The target is a TetR-like C-terminal domain-containing protein from Nocardia fluminea: MLARPEPTGDLRADLLTELTATRAMLHEPATEQGMRVMIERAAVDPKFAEVKQALYRSGTSAARTTLTEAVARGDLPAELDVDLAIDQLHGPLFFRRLVANRTFDLDYVRAVLDDFLRIHSPKHPRQQGTS

The starting binder is a 118-residue nanobody (VHH): EVQLVESGGGLVQPGGSLRLSCTASGMTSFFNSMGWYRQAPGNQRELAATILLYILITYADSVKGRFTISRDKNTVYLQMNSLKPEDTAVYYCHLELFGLGPKDKEYWGQGTQVTVSS

The two are predicted to dock like this:
Amino acid sequence: MLARPEPTGDLRADLLTELTATRAMLHEPATEQGMRVMIERAAVDPKFAEVKQALYRSGTSAARTTLTEAVARGDLPAELDVDLAIDQLHGPLFFRRLVANRTFDLDYVRAVLDDFLRIHSPKHPRQQGTS
Amino acid sequence: EVQLVESGGGLVQPGGSLRLSCTASGMTSFFNSMGWYRQAPGNQRELAATILLYILITYADSVKGRFTISRDKNTVYLQMNSLKPEDTAVYYCHLELFGLGPKDKEYWGQGTQVTVSS
């Protein structure tokens, strides 16, 4: 399994590693062009659709493992919709690069990741202030 | 420019093995198919094996179970085992680049001779 990052058990760090690799892939010209062709061909050709689905599973497998292990540790809610989480983490990157035709840097990746973590982190009770 | 560099042909006895390799350079698209076609004297060029983007492998029926295609980045390999006289042919590396626009681009190697005879 080439490209699979070594998990550290730190949810933010592990996801940042994954999304940083995704950013690099989206900014590599041959890979970016190949993704556009794959999306176009997969819509009408079953062989390309089969290959695209295999690439999707392979390309999201590390993030999926990181998310499921974080749920098991209690770092994410037990009822997390993992498919939605994958979309929330990757969607903004793919949309900006492939639909909006814009480049983006690591600050954009961090913003996407930090918003995801804010939305899905388990909340702990805080002491109420007096009113 | 795209270039294909082939190696690995030769003369072998029936039942023997050979391994072909082909390295592609100058590719402008990650999304491609690489593989091998062969042409015996007096025959049409025919598919032996292809691999679409490291994932989807196709073999001609005549070579299934005896030939194995594999790929490492831009190099494709054809391991040919249990060779028969019927496998005697020129083997051509084939590359198809899938691009946006009206036509895909395809490229052929110069060919390497494989001869199986006792």

The site is a helical surface of the target, running from Ala30 to Ser58. Val37, Met38, Phe48, Val51 and Leu55 give it a hydrophobic character, and Arg36, Glu40, Arg41, Lys47 and Glu50 add charges. Numbering is sequential along each chain, with no antibody scheme applied.

Nothing here is measured in a lab: the structures are predictions, and each effect is judged from a computed score for the interface. Every step makes substitutions in the best binder so far, which I call the reference.

Step 1 is Leu52 to Ile in CDR2, where the leucine rests on target Val51. The variant outperforms the starting design in silico. Ile52 keeps that contact and adds target Lys47 and Phe48. Elsewhere, binder Leu100 reaches target Glu40, while binder Leu53 eases away from Val51. The two side chains are the same size, so the likely advantage is shape, with isoleucine's earlier branch fitting this patch more closely. Ile52 is carried forward.

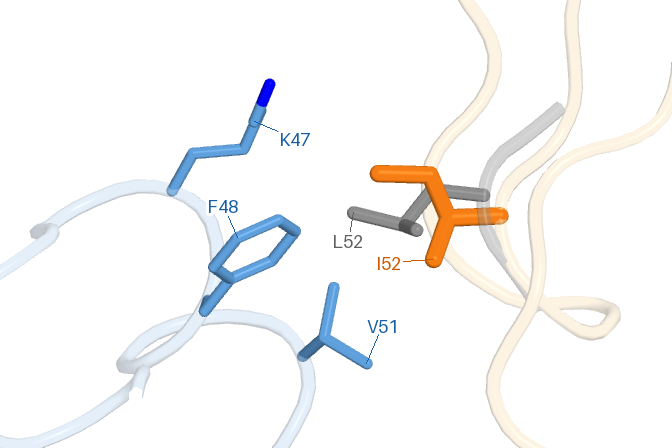
Leu52 to Ile beside target Lys47, Phe48 and Val51, with the old side chain gray, the new one orange and target residues blue, as in all the close-ups. These views use one predicted model apiece and draw its polar contacts as dashes; the description keeps to bonds found in a majority of the models.

Step 2 combines Phe30 to Trp in CDR1 with Leu56 to Arg in CDR2. Phe30 lies against target Thr31 and Gly34 and makes a backbone hydrogen bond with target Ala30; Leu56 touches target Lys47 and Val51. The pair is predicted to boost binding. Trp30 lacks that hydrogen bond but extends its packing to target Met35 and Leu55. Arg56 stays against Lys47 and forms a salt bridge with target Glu50. A broader ring and a complementary charge are both plausible benefits, though I can't divide the credit. Both join the reference.

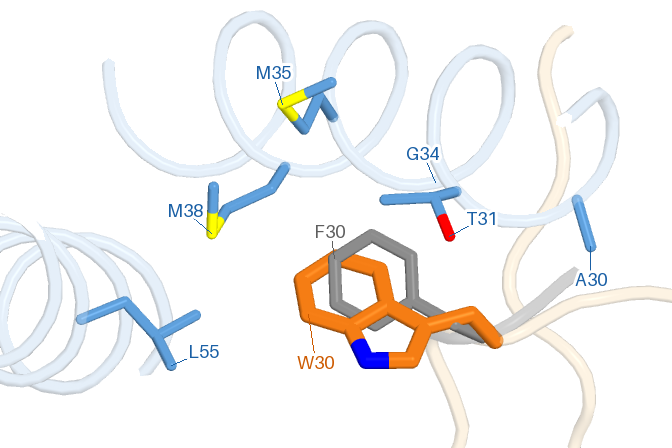
Phe30 to Trp, with target Ala30, Thr31, Gly34, Met35, Met38 and Leu55.

Step 3 brings Ile52 to Phe, Gly99 to Asn and Leu100 to Trp. Ile52 sits on target Lys47, Phe48 and Val51, while in CDR3 the Gly99 backbone hydrogen-bonds to target Arg41 and Leu100 touches target Val37. The result is a large predicted loss. The binder can no longer be placed with confidence, so there are no new contacts to read. All three side chains grow, which suggests crowding without identifying a culprit. The reference stands.

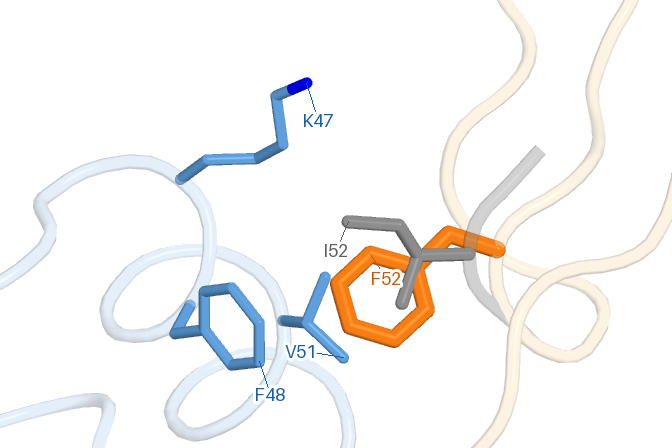
Ile52 to Phe, with target Lys47, Phe48 and Val51.

Step 4 tries Phe31 to Tyr and Leu100 to Pro. Phe31, in CDR1, nestles among target Gly34, Val37, Met38 and Phe48, and Leu100 lies on Val37. By the score, the variant is about level with the reference. Tyr31 trades Gly34 for target Val51, Pro100 touches Val37 and target Gln33, and binder Trp30 gains a hydrogen bond to the backbone of target Thr31. The hydrophobic coverage seems rearranged more than improved, and neither substitution is kept.

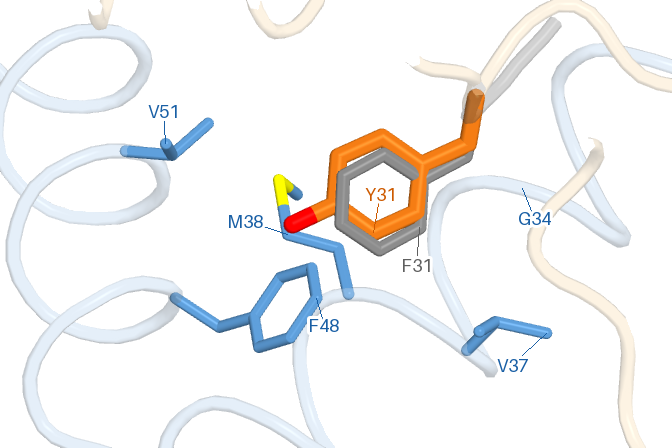
Phe31 to Tyr, with target Gly34, Val37, Met38, Phe48 and Val51.

In step 5 the substitutions are Ile52 to Tyr, Ile55 to Phe and Phe98 to Tyr. Ile52 covers target Lys47, Phe48 and Val51, Ile55 covers target Val51, Ala54 and Leu55, and Phe98 leans on target Phe48. This set is expected to reduce affinity sharply, and it yields no reliable bound structure. Two aromatic rings may be too much for CDR2 to fit against the helix, although the added hydroxyl at 98 could also matter. All three are dropped.

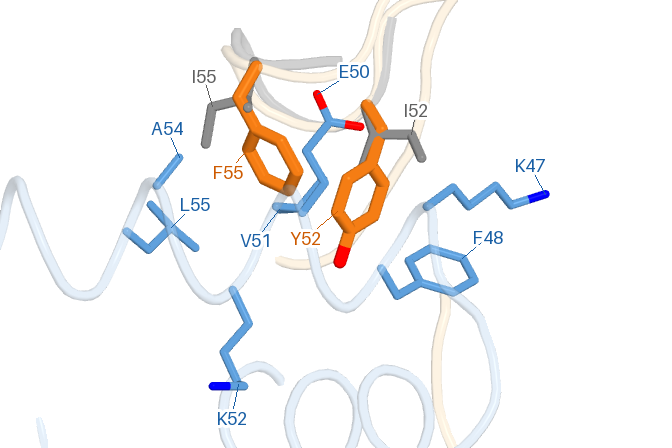
Ile55 to Phe and Ile52 to Tyr, laid onto the earlier design's pose, with target Lys47, Phe48, Glu50, Val51, Lys52, Ala54 and Leu55.

Step 6 stays within CDR3, with Gly99 to Gln and Lys103 to Asn. Gly99 bonds to target Arg41 through its backbone, and Lys103 has no lasting contact. The variant is superior by the score. Gln99 makes the same backbone bond and Asn103 remains off the target, so the contacts don't explain the gain. Perhaps the loop is steadier without glycine, or one less positive charge helps near Arg41. Both substitutions are carried forward.

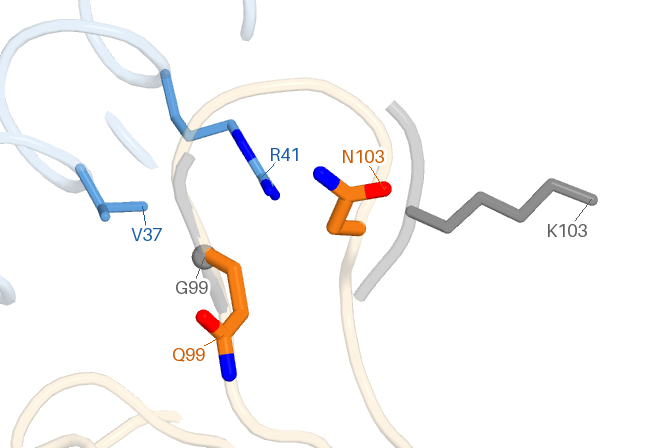
Gly99 to Gln and Lys103 to Asn, with target Val37 and Arg41.

Step 7 pairs Thr28 to Asp in CDR1 with Ile57 to Pro in CDR2. Thr28 only grazes target Ala30, and Ile57 makes no consistent contact. Predicted binding is essentially unchanged. Asp28 brushes target Ala30 and Gln33, and Pro57 stays clear. Binder Trp30 exchanges its packing on Ala30 for a hydrogen bond to the backbone of target Thr31. These look like peripheral adjustments, and the reference is retained.

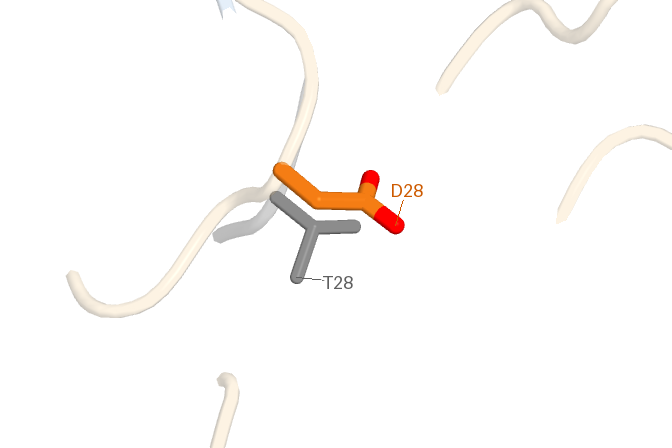
Thr28 to Asp, with no target residue close enough to draw.

Step 8 takes Thr28 to Asp alone, again replacing a residue that just skims target Ala30. It underperforms the reference in silico. Asp28 has the same marginal contact, which offers no explanation. The outcome does hint that Pro57 offset a cost in the previous step. Thr28 stays.

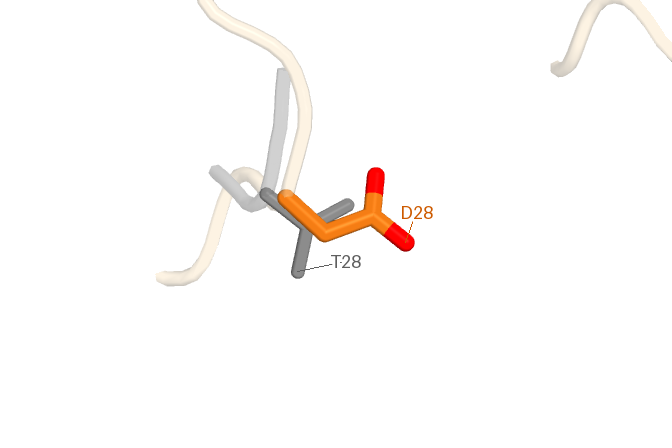
Thr28 to Asp as a single substitution, with no target residue near enough to show.

Step 9 couples Thr28 to Asp with Pro102 to Gly in CDR3. The threonine is at the fringe of target Ala30, and the proline has no regular partner. The two together come out roughly even with the reference in silico. Asp28 still grazes Ala30, while Gly102 comes lightly against target Glu40 and Arg41. The backbone of binder Gly101 now hydrogen-bonds to Glu40, and binder Trp30 touches target Met1. Since Asp28 alone is unfavorable, Gly102 may be compensating by letting the loop approach the helix. The pair is not adopted.

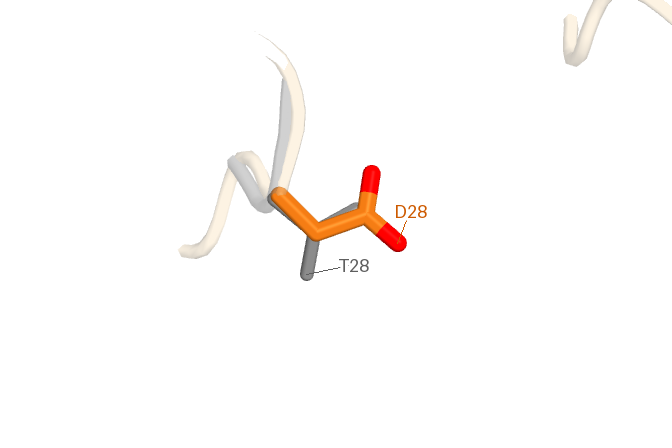
Thr28 to Asp, with no target residue within drawing distance.

Step 10 makes Ile52 to Arg, Tyr54 to Met and Gln99 to Gly. Ile52 is seated on target Lys47, Phe48 and Val51, Tyr54 skims target Leu55 and Ser58, and the Gln99 backbone bonds to target Arg41. The variant is far inferior by the score and has no dependable binding pose. Glycine at 99 supported a pose earlier, so I suspect CDR2, particularly a positive charge placed on hydrophobic residues beside target Lys47. Met54 can't be excluded, and nothing is kept.

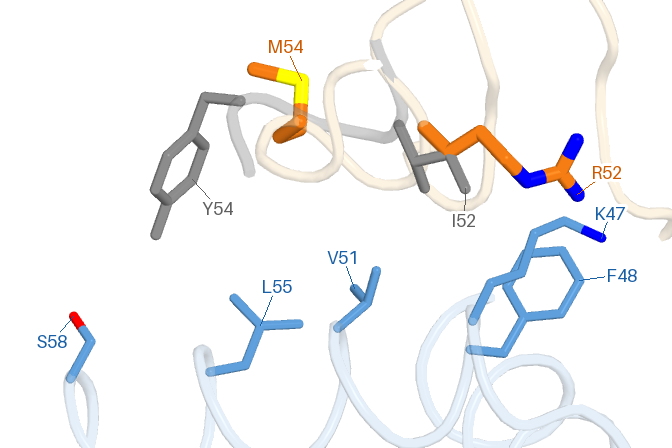
Ile52 to Arg and Tyr54 to Met, laid onto the earlier design's pose, with target Lys47, Phe48, Val51, Leu55 and Ser58.

Step 11 changes Leu97 to Ile, Pro102 to Gly and Lys105 to Ile, three CDR3 residues with no persistent target contact. The combination is expected to enhance affinity. Both isoleucines remain off the target, Gly102 brushes target Arg41, and the backbone bond from binder Gly101 to target Glu40 reappears. That bond has now accompanied Gly102 twice, suggesting that glycine frees the loop to make it. The isoleucines, or the loss of lysine's charge, may contribute as well. All three enter the reference.

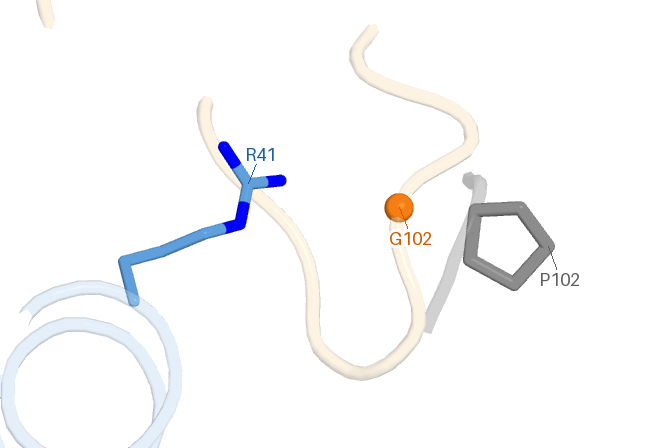
Pro102 to Gly, with target Arg41.

Step 12 consists of Phe31 to Trp, Gly101 to Lys and Gly102 to Asp. Phe31 contacts target Gly34, Val37, Met38 and Phe48, Gly101 bonds to target Glu40, and Gly102 lightly touches target Arg41. These substitutions are predicted to diminish binding greatly. Trp31 keeps Gly34 and Met38 and reaches target Leu55, but loses Val37 and Phe48. Neither Lys101 nor Asp102 holds on to the target, despite the opposite charges available there. An oversized ring and a reshaped loop could each be responsible. The reference is unchanged.

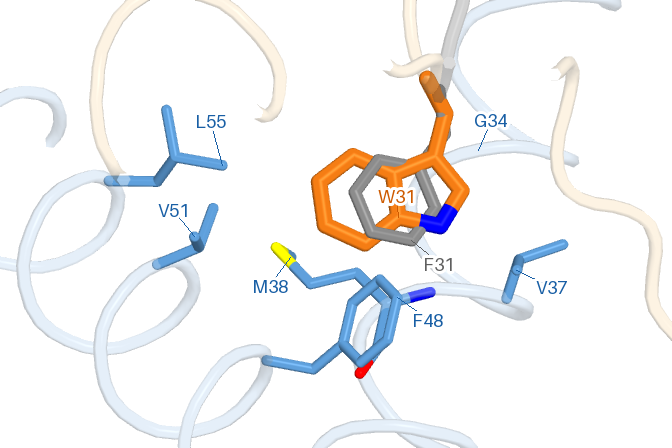
Phe31 to Trp, with target Gly34, Val37, Met38, Phe48, Val51 and Leu55.

Step 13 joins Thr28 to Asp with Glu106 to His in CDR3. Thr28 has its faint contact with target Ala30, and Glu106 has no stable partner. There is no appreciable predicted gain or loss. Asp28 keeps the faint contact and His106 finds none, consistent with both lying outside the core of the interface. Neither is retained.

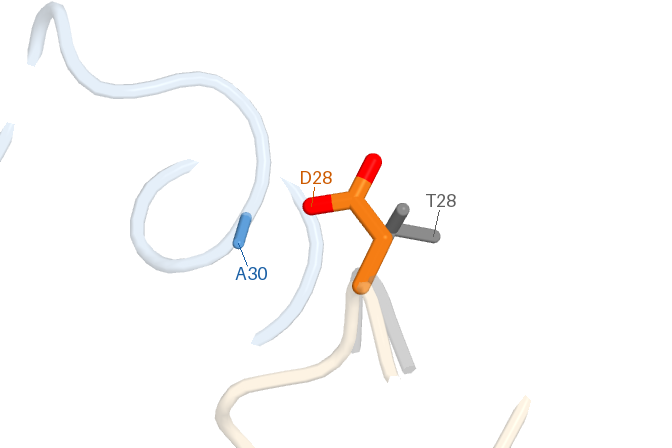
Thr28 to Asp, with target Ala30.

Step 14 is Arg56 to Ser with Gly102 to Ala. Arg56 lies along target Lys47 and Val51 and forms the salt bridge with target Glu50, while Gly102 grazes target Arg41. The outcome is a predicted loss. Ser56 hydrogen-bonds to Glu50 but gives up the charge pairing and the packing. Ala102 still grazes Arg41, and binder Phe98 gains contact with that arginine. The shortened side chain at 56 is the likelier cause, though it isn't tested alone. Arg56 and Gly102 stay.

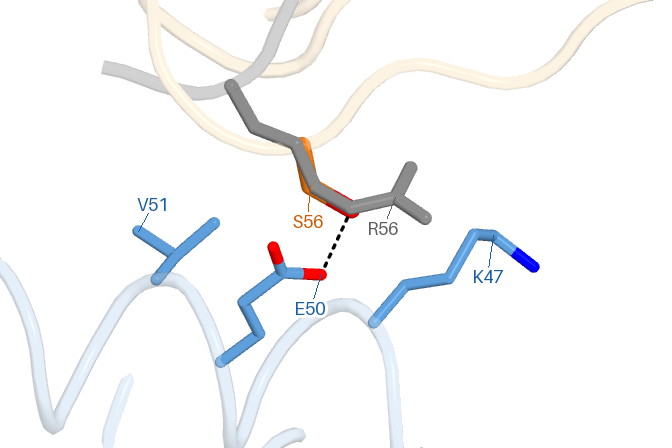
Arg56 to Ser, with target Lys47, Glu50 and Val51.

Step 15 introduces Leu53 to Val and Leu100 to Trp. Leu53 is only just in touch with target Val51, whereas Leu100 rests on target Arg36, Val37 and Glu40. The variant is inferior by the score. Both new residues keep the same partners, but other contacts shift. Binder Arg56 leaves Val51, Phe98 meets target Arg41, and Trp30 swaps packing on target Ala30 for a bond to the backbone of target Thr31. The larger ring may nudge the binder without reaching anything new, or valine may alter CDR2. Both leucines are preserved.

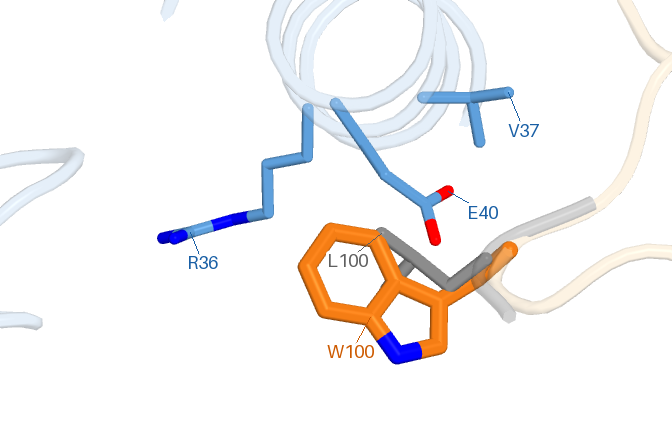
Leu100 to Trp, with target Arg36, Val37 and Glu40.

Step 16 tests Phe31 to Leu and Gly101 to Ala. Phe31 sits among target Gly34, Val37, Met38 and Phe48, and the Gly101 backbone bonds to target Glu40. This pair underperforms in silico. Leu31 touches the same residues and Ala101 keeps the bond, so lost partners don't account for it. Leucine may fill the space less completely, or alanine may strain the turn. Neither is carried forward.

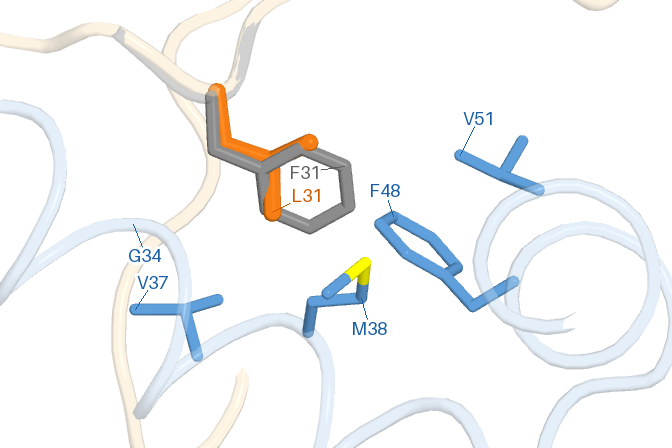
Phe31 to Leu, with target Gly34, Val37, Met38, Phe48 and Val51.

The best design overall is the one from step 11: EVQLVESGGGLVQPGGSLRLSCTASGMTSWFNSMGWYRQAPGNQRELAATIILYIRITYADSVKGRFTISRDKNTVYLQMNSLKPEDTAVYYCHLEIFQLGGNDIEYWGQGTQVTVSS

It carries Phe30 to Trp, Leu52 to Ile, Leu56 to Arg, Leu97 to Ile, Gly99 to Gln, Pro102 to Gly, Lys103 to Asn and Lys105 to Ile. It far outperforms the starting nanobody in silico, although confidence in its predicted interface is only moderate.

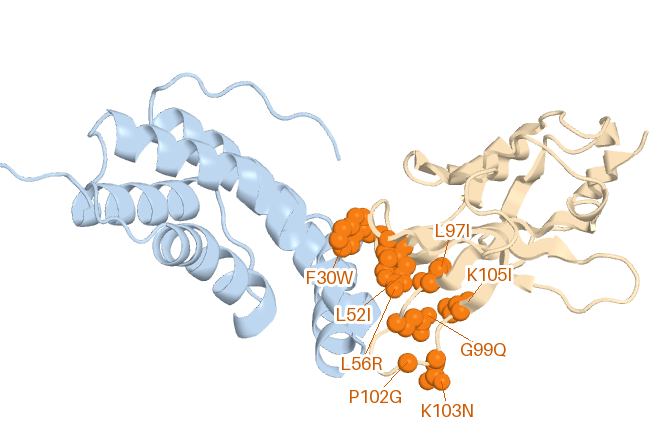
The whole final complex, with the target pale blue, the binder pale orange and the side chains that differ from the start as orange spheres.

For this target, the predictions favor a closely fitted hydrophobic core. In CDR1, that means a broad aromatic at 30, over target Ala30, Thr31, Gly34 and Leu55, and a phenylalanine-sized ring at 31, against target Val37, Met38 and Phe48. In CDR2, they favor isoleucine at 52, the only substitution to show a gain on its own, with another compact hydrophobe at 55 on target Val51 and Leu55. A long, positive side chain at 56 suits target Glu50.

In CDR3, the favored design places Phe98 on target Phe48 and Leu100 on target Val37, and keeps the starting salt bridge from Asp104 to target Arg41. Backbone bonds from binder positions 99 and 101 engage target Arg41 and Glu40, with glycines at 101 and 102 apparently giving the loop room to settle.

The predictions argue against aspartate at 28, which is unfavorable alone and never part of a gain. The other cautions come from combined substitutions and are less certain: avoid aromatics or arginine at 52, a ring at 55, tryptophan or leucine at 31, a short side chain at 56, tryptophan at 100, and replacing the glycines at 101 and 102.